The target is the methylated-DNA-[protein]-cysteine S-methyltransferase DNA binding domain-containing protein from Roseobacteraceae.

Target sequence: MSKIDHVARARAAWKPLYKLARKGGWISYGDLTKPLGLHHRSARWFLGVIQEECRRQNLPPLQAIVVNKQTGAPGAGYVATGRQGKTYRKAVQRVHKYRWPKKAPF

Starting minibinder sequence: FIFYKNFDELTLEEKFELLDHAYEYIGARGKKDPETERALKLVSESFDLLEKAEKASPEKRKKYLSKAGENFKIIQKFIRKLQ

Co-folded model of the target and the binder:
């Protein structure tokens, strides 16, 4: 089986996400993946890469601003870890307050 | 070519990955027409079937996976037309 490059997909998603984060914005899974030519369910894997990279780099969890369009909440794949992960709203606030650099960390 | 592997022999995770590849491939290579839209919809329905299989009892799991396999045969035929 040819292996999907989830890191490459994560890098492609980083720029639209940080631009929205700087504006205090949100995006649905479908609106994120459609310009990338991907099915909305593909995001569960590449957002996992973003989540881990944000944790590793001590960044706010950028993936927190990606939501289910119908509920307005994160999808089942969003993992709340530690104390900060228990309060989704605070995670989003940290993402919106952070001064994101233009260059992806990975 | 990855789309011609035996779907039934793949693990659930491999099936998800194959559908992921198929969606991206059809979207990149297909014309903007109703036939391509139907193929993409069929891939999406197959994702849904795999998701149901993931949560299902052993009996229902088998039925969902069988249907996804039937759908993938149709998807394969469409992909062959794109080559």
């Amino acid at each position: 089986m040819s292996k999907i490059d989830h890191v490459a997909r994560a890098r492609a998603a980083w720029k639209p996400l940080y631009k929205l984060a700087r504006k205090g914005g949100w995006i649905s899974y479908g609106d994120l993946t459609k310009p990338l030519g991907l099915h909305h369910r593909s995001a569960r894997w590449f957002l996992g890469v973003i989540q881990e990279e944000c944790r590793r780099q001590n960044l706010p969890p950028l993936q927190a601003i990606v939501v289910n369009k119908q509920t307005g909440a994160p999808g089942a794949g969003y993992v709340a870890t530690g104390r900060q992960g228990k309060t989704y709203r605070k995670a989003v606030q940290r993402v919106h307050k952070y001064r994101w650099p233009k260059k992806a960390p990975f | 070519f990855i789309f011609y592997k035996n779907f039934d022999e793949l693990t659930l995770e491999e099936k998800f990955e194959l559908l992921d590849h198929a969606y991206e491939y059809i979207g990149a290579r297909g014309k903007k027409d109703p036939e391509t839209e139907r193929a993409l919809k069929l891939v999406s329905e197959s994702f849904d079937l795999l998701e149901k299989a993931e949560k299902a009892s052993p009996e229902k799991r088998k039925k969902y996976l069988s249907k996804a396999g039937e759908n993938f045969k149709i998807i394969q035929k469409f992909i062959r037309k794109l080559q």

All structures and binding outcomes here are predictions from modeled complexes, not measurements.

## Variant 1: E54->D

The E54->D variant is built from the starting design and is predicted to bind neither more strongly nor more weakly. Binder E54, in helix 2, only grazes target R44, and the shorter aspartate makes no lasting contact. There seems to be little to lose here, and the starting design remains the current lead.

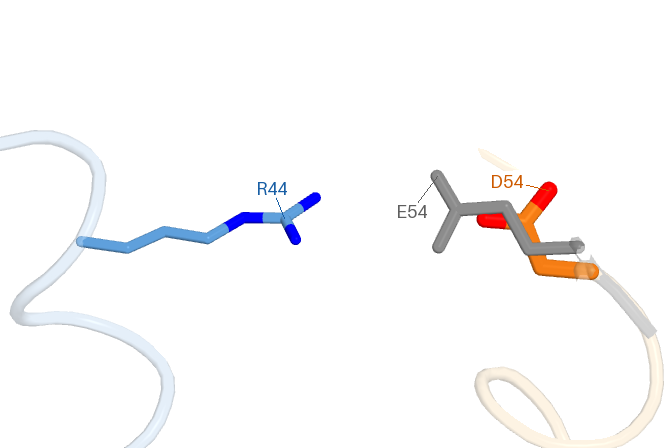
E54->D near target R44, with the old side chain in gray, the new one in orange and the target residue in blue. Dashes in these pictures mark polar contacts in a single prediction; a bond that most other predictions lack is treated as absent in the text.

## Variant 2: E24->N

For E24->N, binding is expected to fall sharply. In binder helix 1, E24 forms a salt bridge with target R9 and rests against target L38. Asparagine is shorter and uncharged, so loss of the salt bridge is a plausible cause, although the variant cannot be placed reliably on the target. E24 stays.

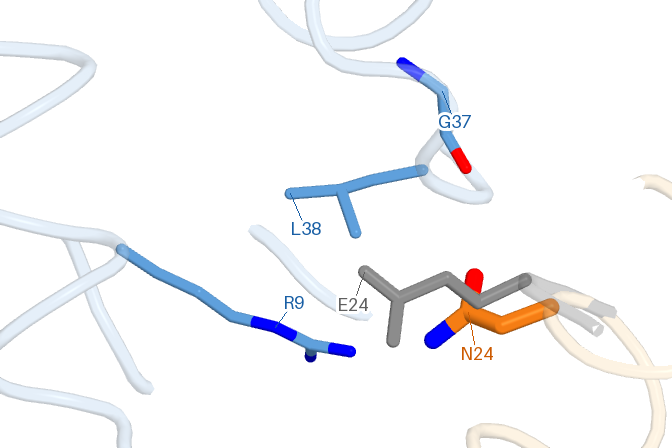
E24->N with target residues R9, G37 and L38.

## Variant 3: H21->L

The H21->L variant is compared with the current lead, and its predicted binding is better. H21, in binder helix 1, hydrogen-bonds to the backbone of target S2 and lies against target I4. Leucine keeps only the I4 contact, and binder L10 also loses touch with target M1. A nonpolar partner for I4 may be worth more than these losses. This variant becomes the current lead.

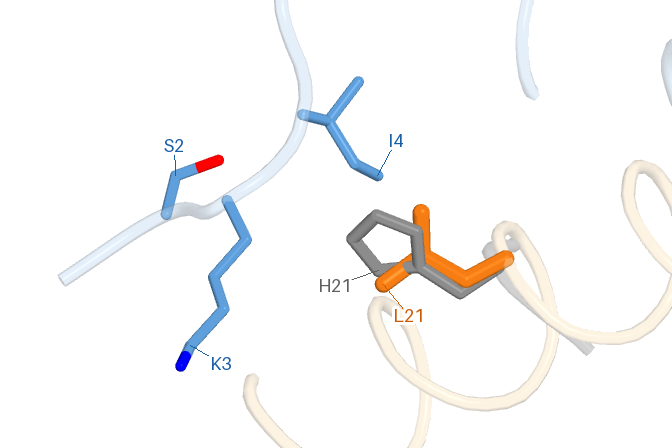
H21->L beside target residues S2, K3 and I4.

## Variant 4: F47->L

The F47->L variant is predicted to bind about as well as the current lead. F47, in binder helix 2, sits against target H39 and R41, whereas leucine reaches only H39. A smaller hydrophobic side chain appears adequate, but it offers no gain, so F47 is kept.

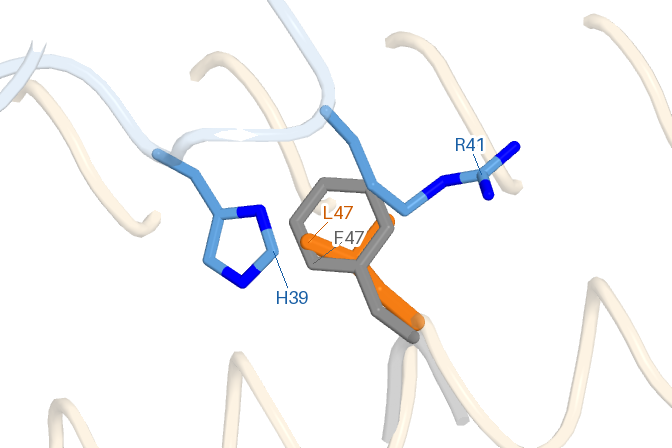
F47->L with target residues H39 and R41.

## Variant 5: E24->S

With E24->S, the modeled interface is far worse than that of the current lead. Serine has neither the charge that binder E24 offers target R9 nor the length it lays against target L38. As with asparagine, the bound arrangement is too uncertain to read new contacts from, but both results suggest a need for glutamate's charge and reach. The mutation is dropped.

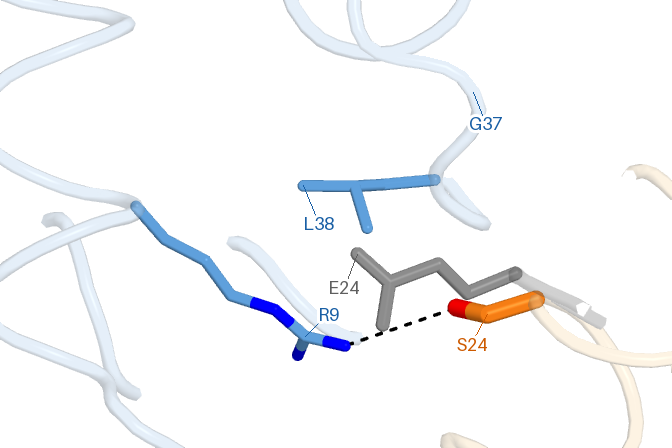
E24->S near target residues R9, G37 and L38.

## Variant 6: Y23->W

For Y23->W, predicted binding to the target is higher. Both the old and the new ring extend from binder helix 1 to meet target L38 and H39. Since the partners are unchanged, the gain may come from the larger indole covering this target loop more fully. W23 joins L21 in the current lead.

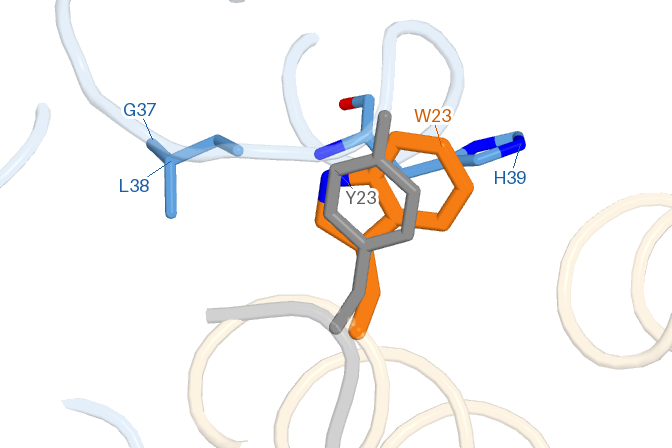
Y23->W beside target residues G37, L38 and H39.

## Variant 7: E17->H

Built from the current lead, the E17->H variant is predicted to be the weaker binder. In the lead, E17 of binder helix 1 lies along target S2, K3 and I4, hydrogen-bonding to S2 and to the backbone of K3 and I4. Histidine touches target M1, K3 and I4 but bonds only to the S2 backbone, while binder I2 shifts from target K3 to M1. A carboxylate probably suits this N-terminal stretch better, and E17 is retained.

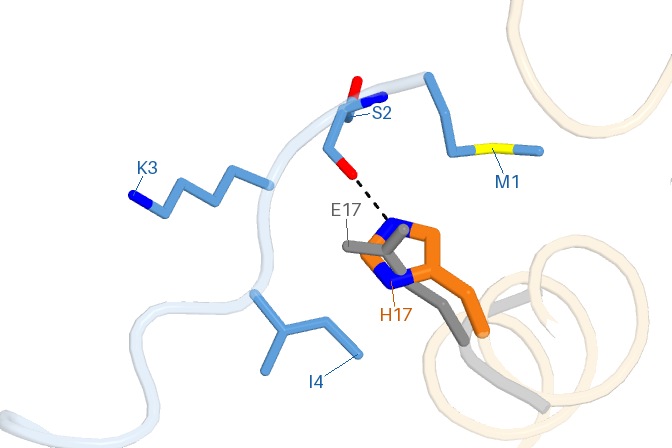
E17->H with target residues M1, S2, K3 and I4.

## Variant 8: D8->N

For D8->N, binding is expected to hold. Position 8 lies in a binder loop, where neither aspartate nor asparagine stays in touch with the target. That likely explains why removing the charge matters so little. The current lead is unchanged.

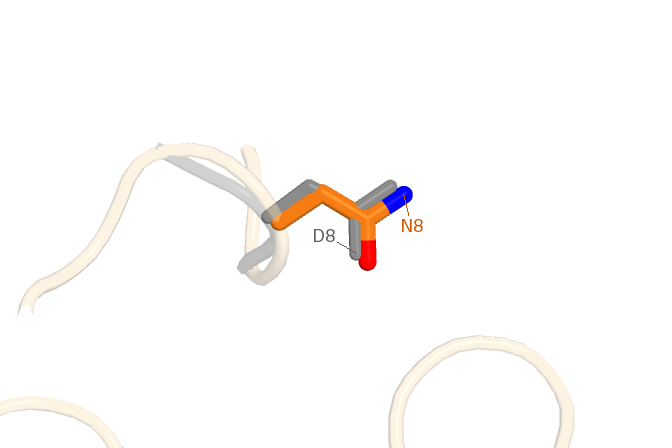
D8->N, with no target residue near enough to be drawn.

## Variant 9: F72->W

Set against the current lead, the F72->W variant has equivalent predicted binding. Neither ring engages the target from this site in binder helix 3. Unlike at position 23, the larger aromatic seems to have no target surface to cover, and it is not carried forward.

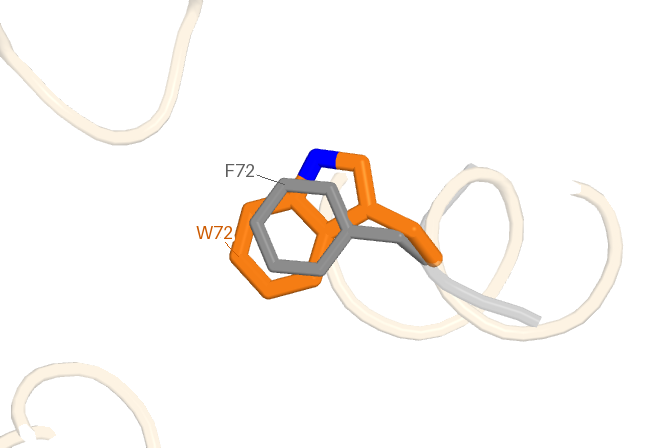
F72->W, with no target residue close enough to show.

## Variant 10: W23->N

The W23->N variant is predicted to bind far less tightly than the current lead. Asparagine still meets target H39 but gives up tryptophan's contact with target L38, and binder E17 no longer leans on target K3. Together with the gain from tyrosine to tryptophan, this suggests that position 23 rewards a broad aromatic surface. W23 stays.

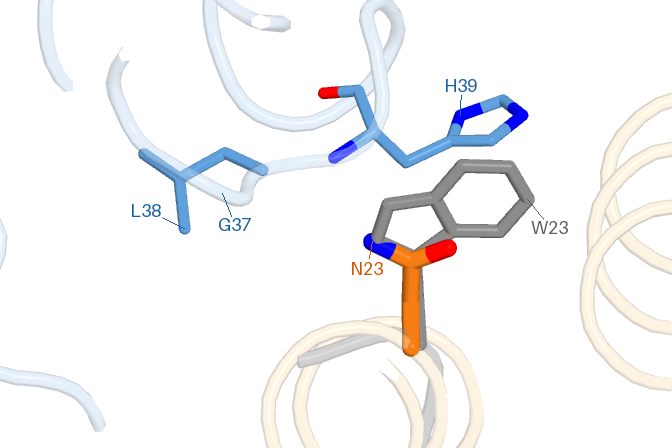
W23->N near target residues G37, L38 and H39.

## Variant 11: E54->W

With E54->W, the modeled interface is about equal to that of the current lead. In this lead, binder E54 forms a salt bridge with target R44, which tryptophan merely brushes. Binder E51 picks up a salt bridge to R44, possibly compensating, while binder E17 loses its packing against target K3. The lead keeps E54.

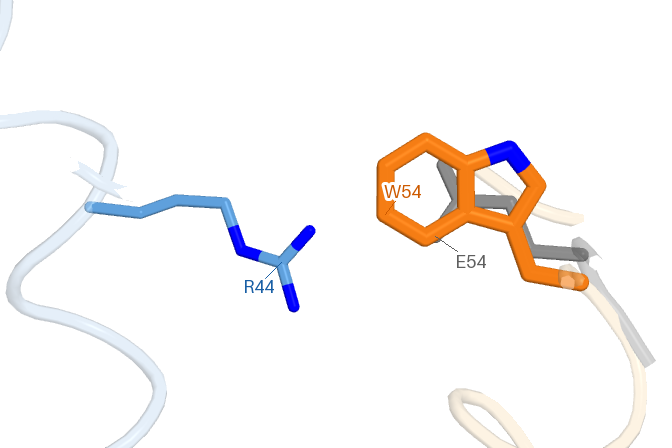
E54->W beside target residue R44.

## Variant 12: E17->Y

For E17->Y, predicted binding is much lower. Tyrosine still lies along target S2, K3 and I4 and hydrogen-bonds to their backbone, although glutamate's bond to the S2 side chain is gone and binder I2 parts from target K3. These contacts do not explain so large a drop; lost charge or added bulk may contribute. The mutation is set aside.

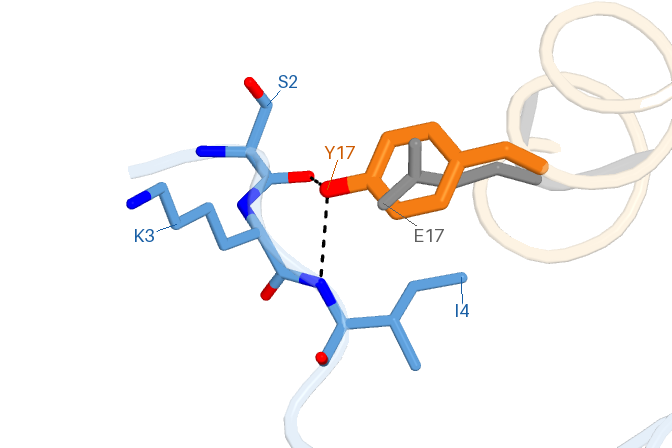
E17->Y with target residues S2, K3 and I4.

## Variant 13: E51->V

The E51->V variant, made from the current lead, is predicted to be the stronger binder. E51, in binder helix 2, both presses against target R41 and forms a salt bridge with it. Valine keeps the packing without the charge pair, and nearby binder F47 gains a contact with target W45.

An exposed salt bridge often contributes little because water competes for both charges. A compact nonpolar group beside the arginine's hydrocarbon stem may therefore serve better. V51 is carried forward with L21 and W23.

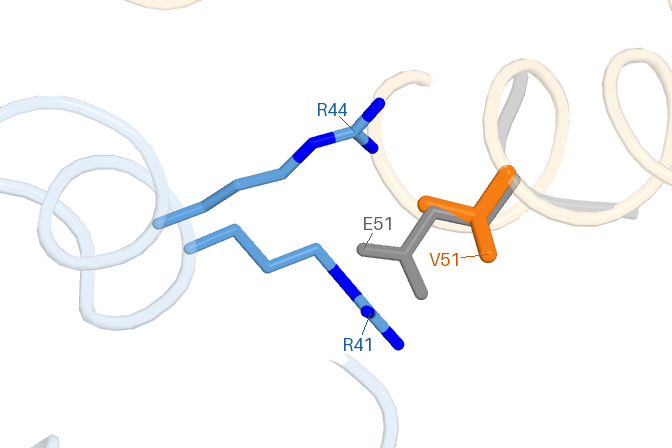
E51->V near target residues R41 and R44.

## Variant 14: P34->A

For P34->A, binding is expected to stay level. Alanine frees the backbone from proline's ring constraint in binder helix 2, but neither residue has a persistent contact with the target. The interface appears indifferent to the exchange, and P34 remains.

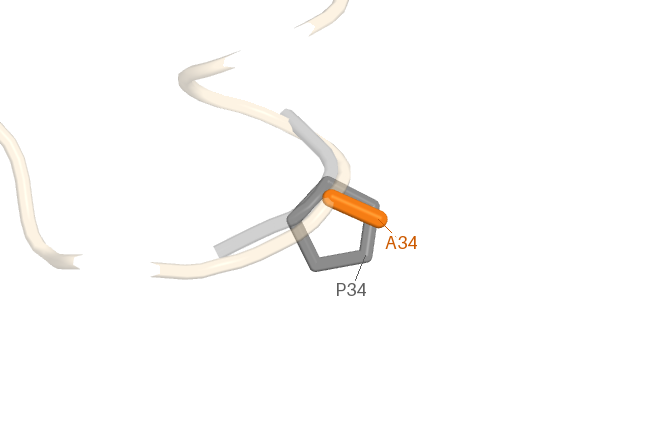
P34->A, with no target residue within drawing range.

## Variant 15: Y4->D

The Y4->D variant is weighed against the current lead, and its computed binding is equivalent. This binder loop position has no stable target contact before or after. Elsewhere, binder E17 loses its hydrogen bond and packing with target S2, along with its bond to the target K3 backbone. Those particular contacts may thus be only part of what makes E17 valuable. Y4 is kept.

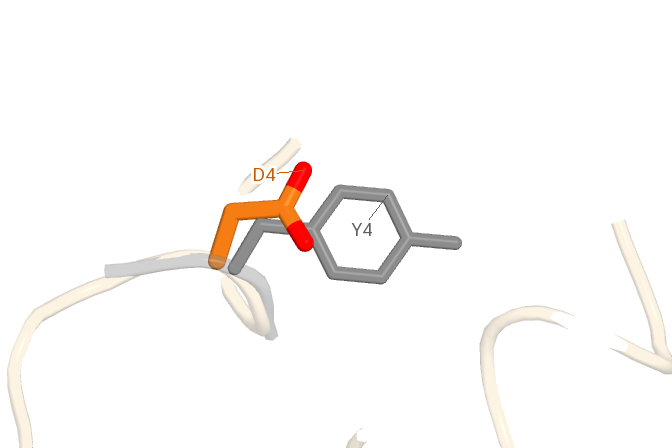
Y4->D, with no target residue near enough to appear.

## Variant 16: F16->Y

The F16->Y variant is expected to bind about as tightly as the current lead. Either ring, projecting from binder helix 1, rests against target W45. The added hydroxyl seems to be tolerated, even though binder F47 loses its own contact with W45. The lead retains F16.

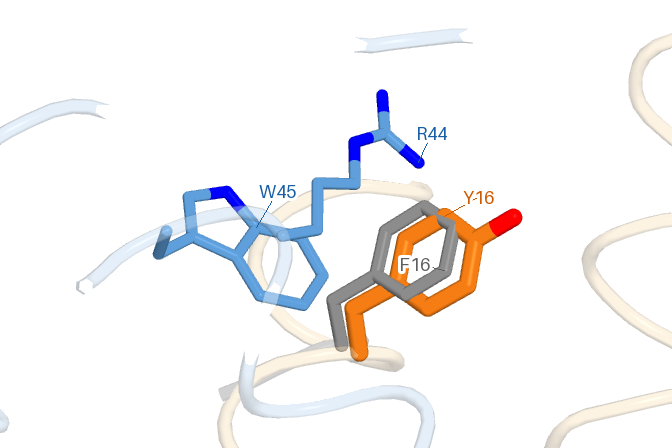
F16->Y beside target residues R44 and W45.

## Variant 17: E45->D

With E45->D, the modeled interface is on a par with that of the current lead. The mutation shortens an acidic side chain in binder helix 2, and neither version makes sustained contact with the target. This probably accounts for the unchanged prediction, and the mutation is not adopted.

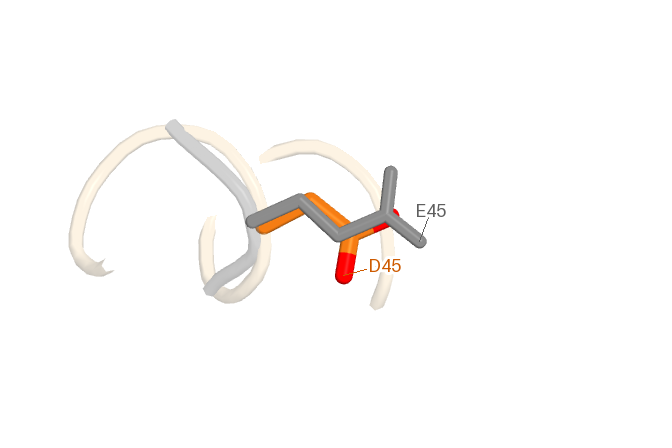
E45->D, with no target residue close enough to be drawn.

## Variant 18: E17->K

For E17->K, predicted binding is lower. Lysine keeps only the packing against target I4 and loses glutamate's hydrogen bonds. New contacts, of binder I2 with target S2 and binder E14 with target M1, evidently do not make up the difference. Histidine, tyrosine and lysine all remove the carboxylate, a likely shared cause, though charge alone cannot explain why tyrosine fares worst. E17 stays.

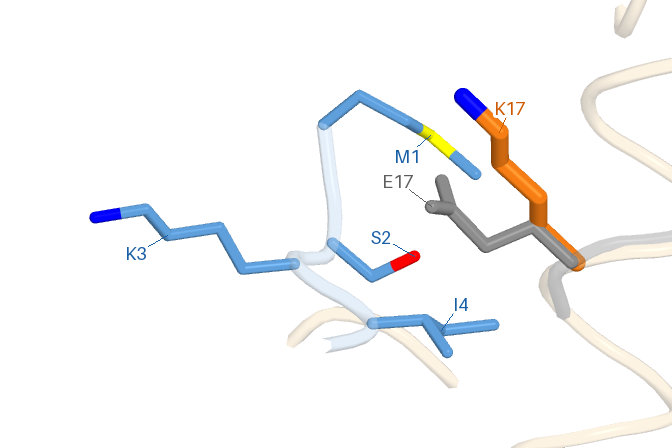
E17->K with target residues M1, S2, K3 and I4.

## The final design and what the target favors

The best design carries H21->L/Y23->W/E51->V. It is predicted to bind far better than the starting design, and its interface is modeled with confidence.

Final sequence: FIFYKNFDELTLEEKFELLDLAWEYIGARGKKDPETERALKLVSESFDLLVKAEKASPEKRKKYLSKAGENFKIIQKFIRKLQ

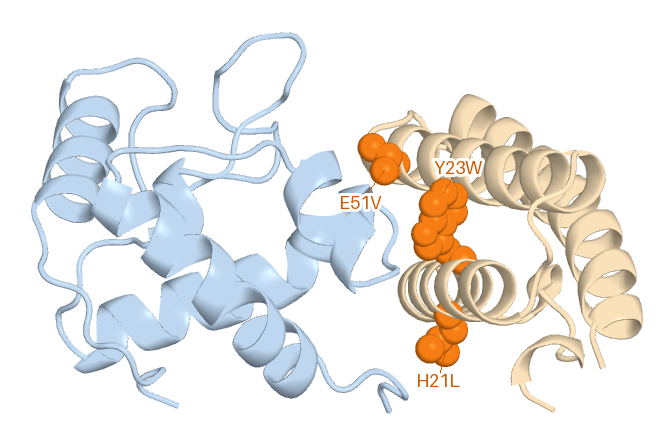
The final complex, with the target in pale blue, the binder in pale orange and the side chains from H21->L/Y23->W/E51->V as orange spheres.

On binder helix 1, the predictions favor acidic side chains interspersed with hydrophobic ones. Glutamate is preferred at 17, against target S2, K3 and I4, and at 24, opposite target R9. Between them, leucine at 21 suits target I4, and a large aromatic at 23, tryptophan being the best tried, covers target L38 and H39. Either phenylalanine or tyrosine at 16 serves against target W45. Binder D20 also pairs with target R9 and hydrogen-bonds to target S42, though no variant tests it.

On binder helix 2, the predictions favor nonpolar side chains around target H39 and R41: phenylalanine or leucine at 47, and valine over glutamate at 51. Binder S44 hydrogen-bonds to target H39 and binder D48 forms a salt bridge with target R41, both untested. The salt bridge from binder E54 to target R44 appears replaceable.

The changes to avoid, by these predictions, are short neutral residues at binder position 24, a small polar residue at 23, and aromatic or basic replacements at 17. The mutations tried at positions 4, 8, 34, 45 and 72, which lack lasting target contacts, bring no predicted gain.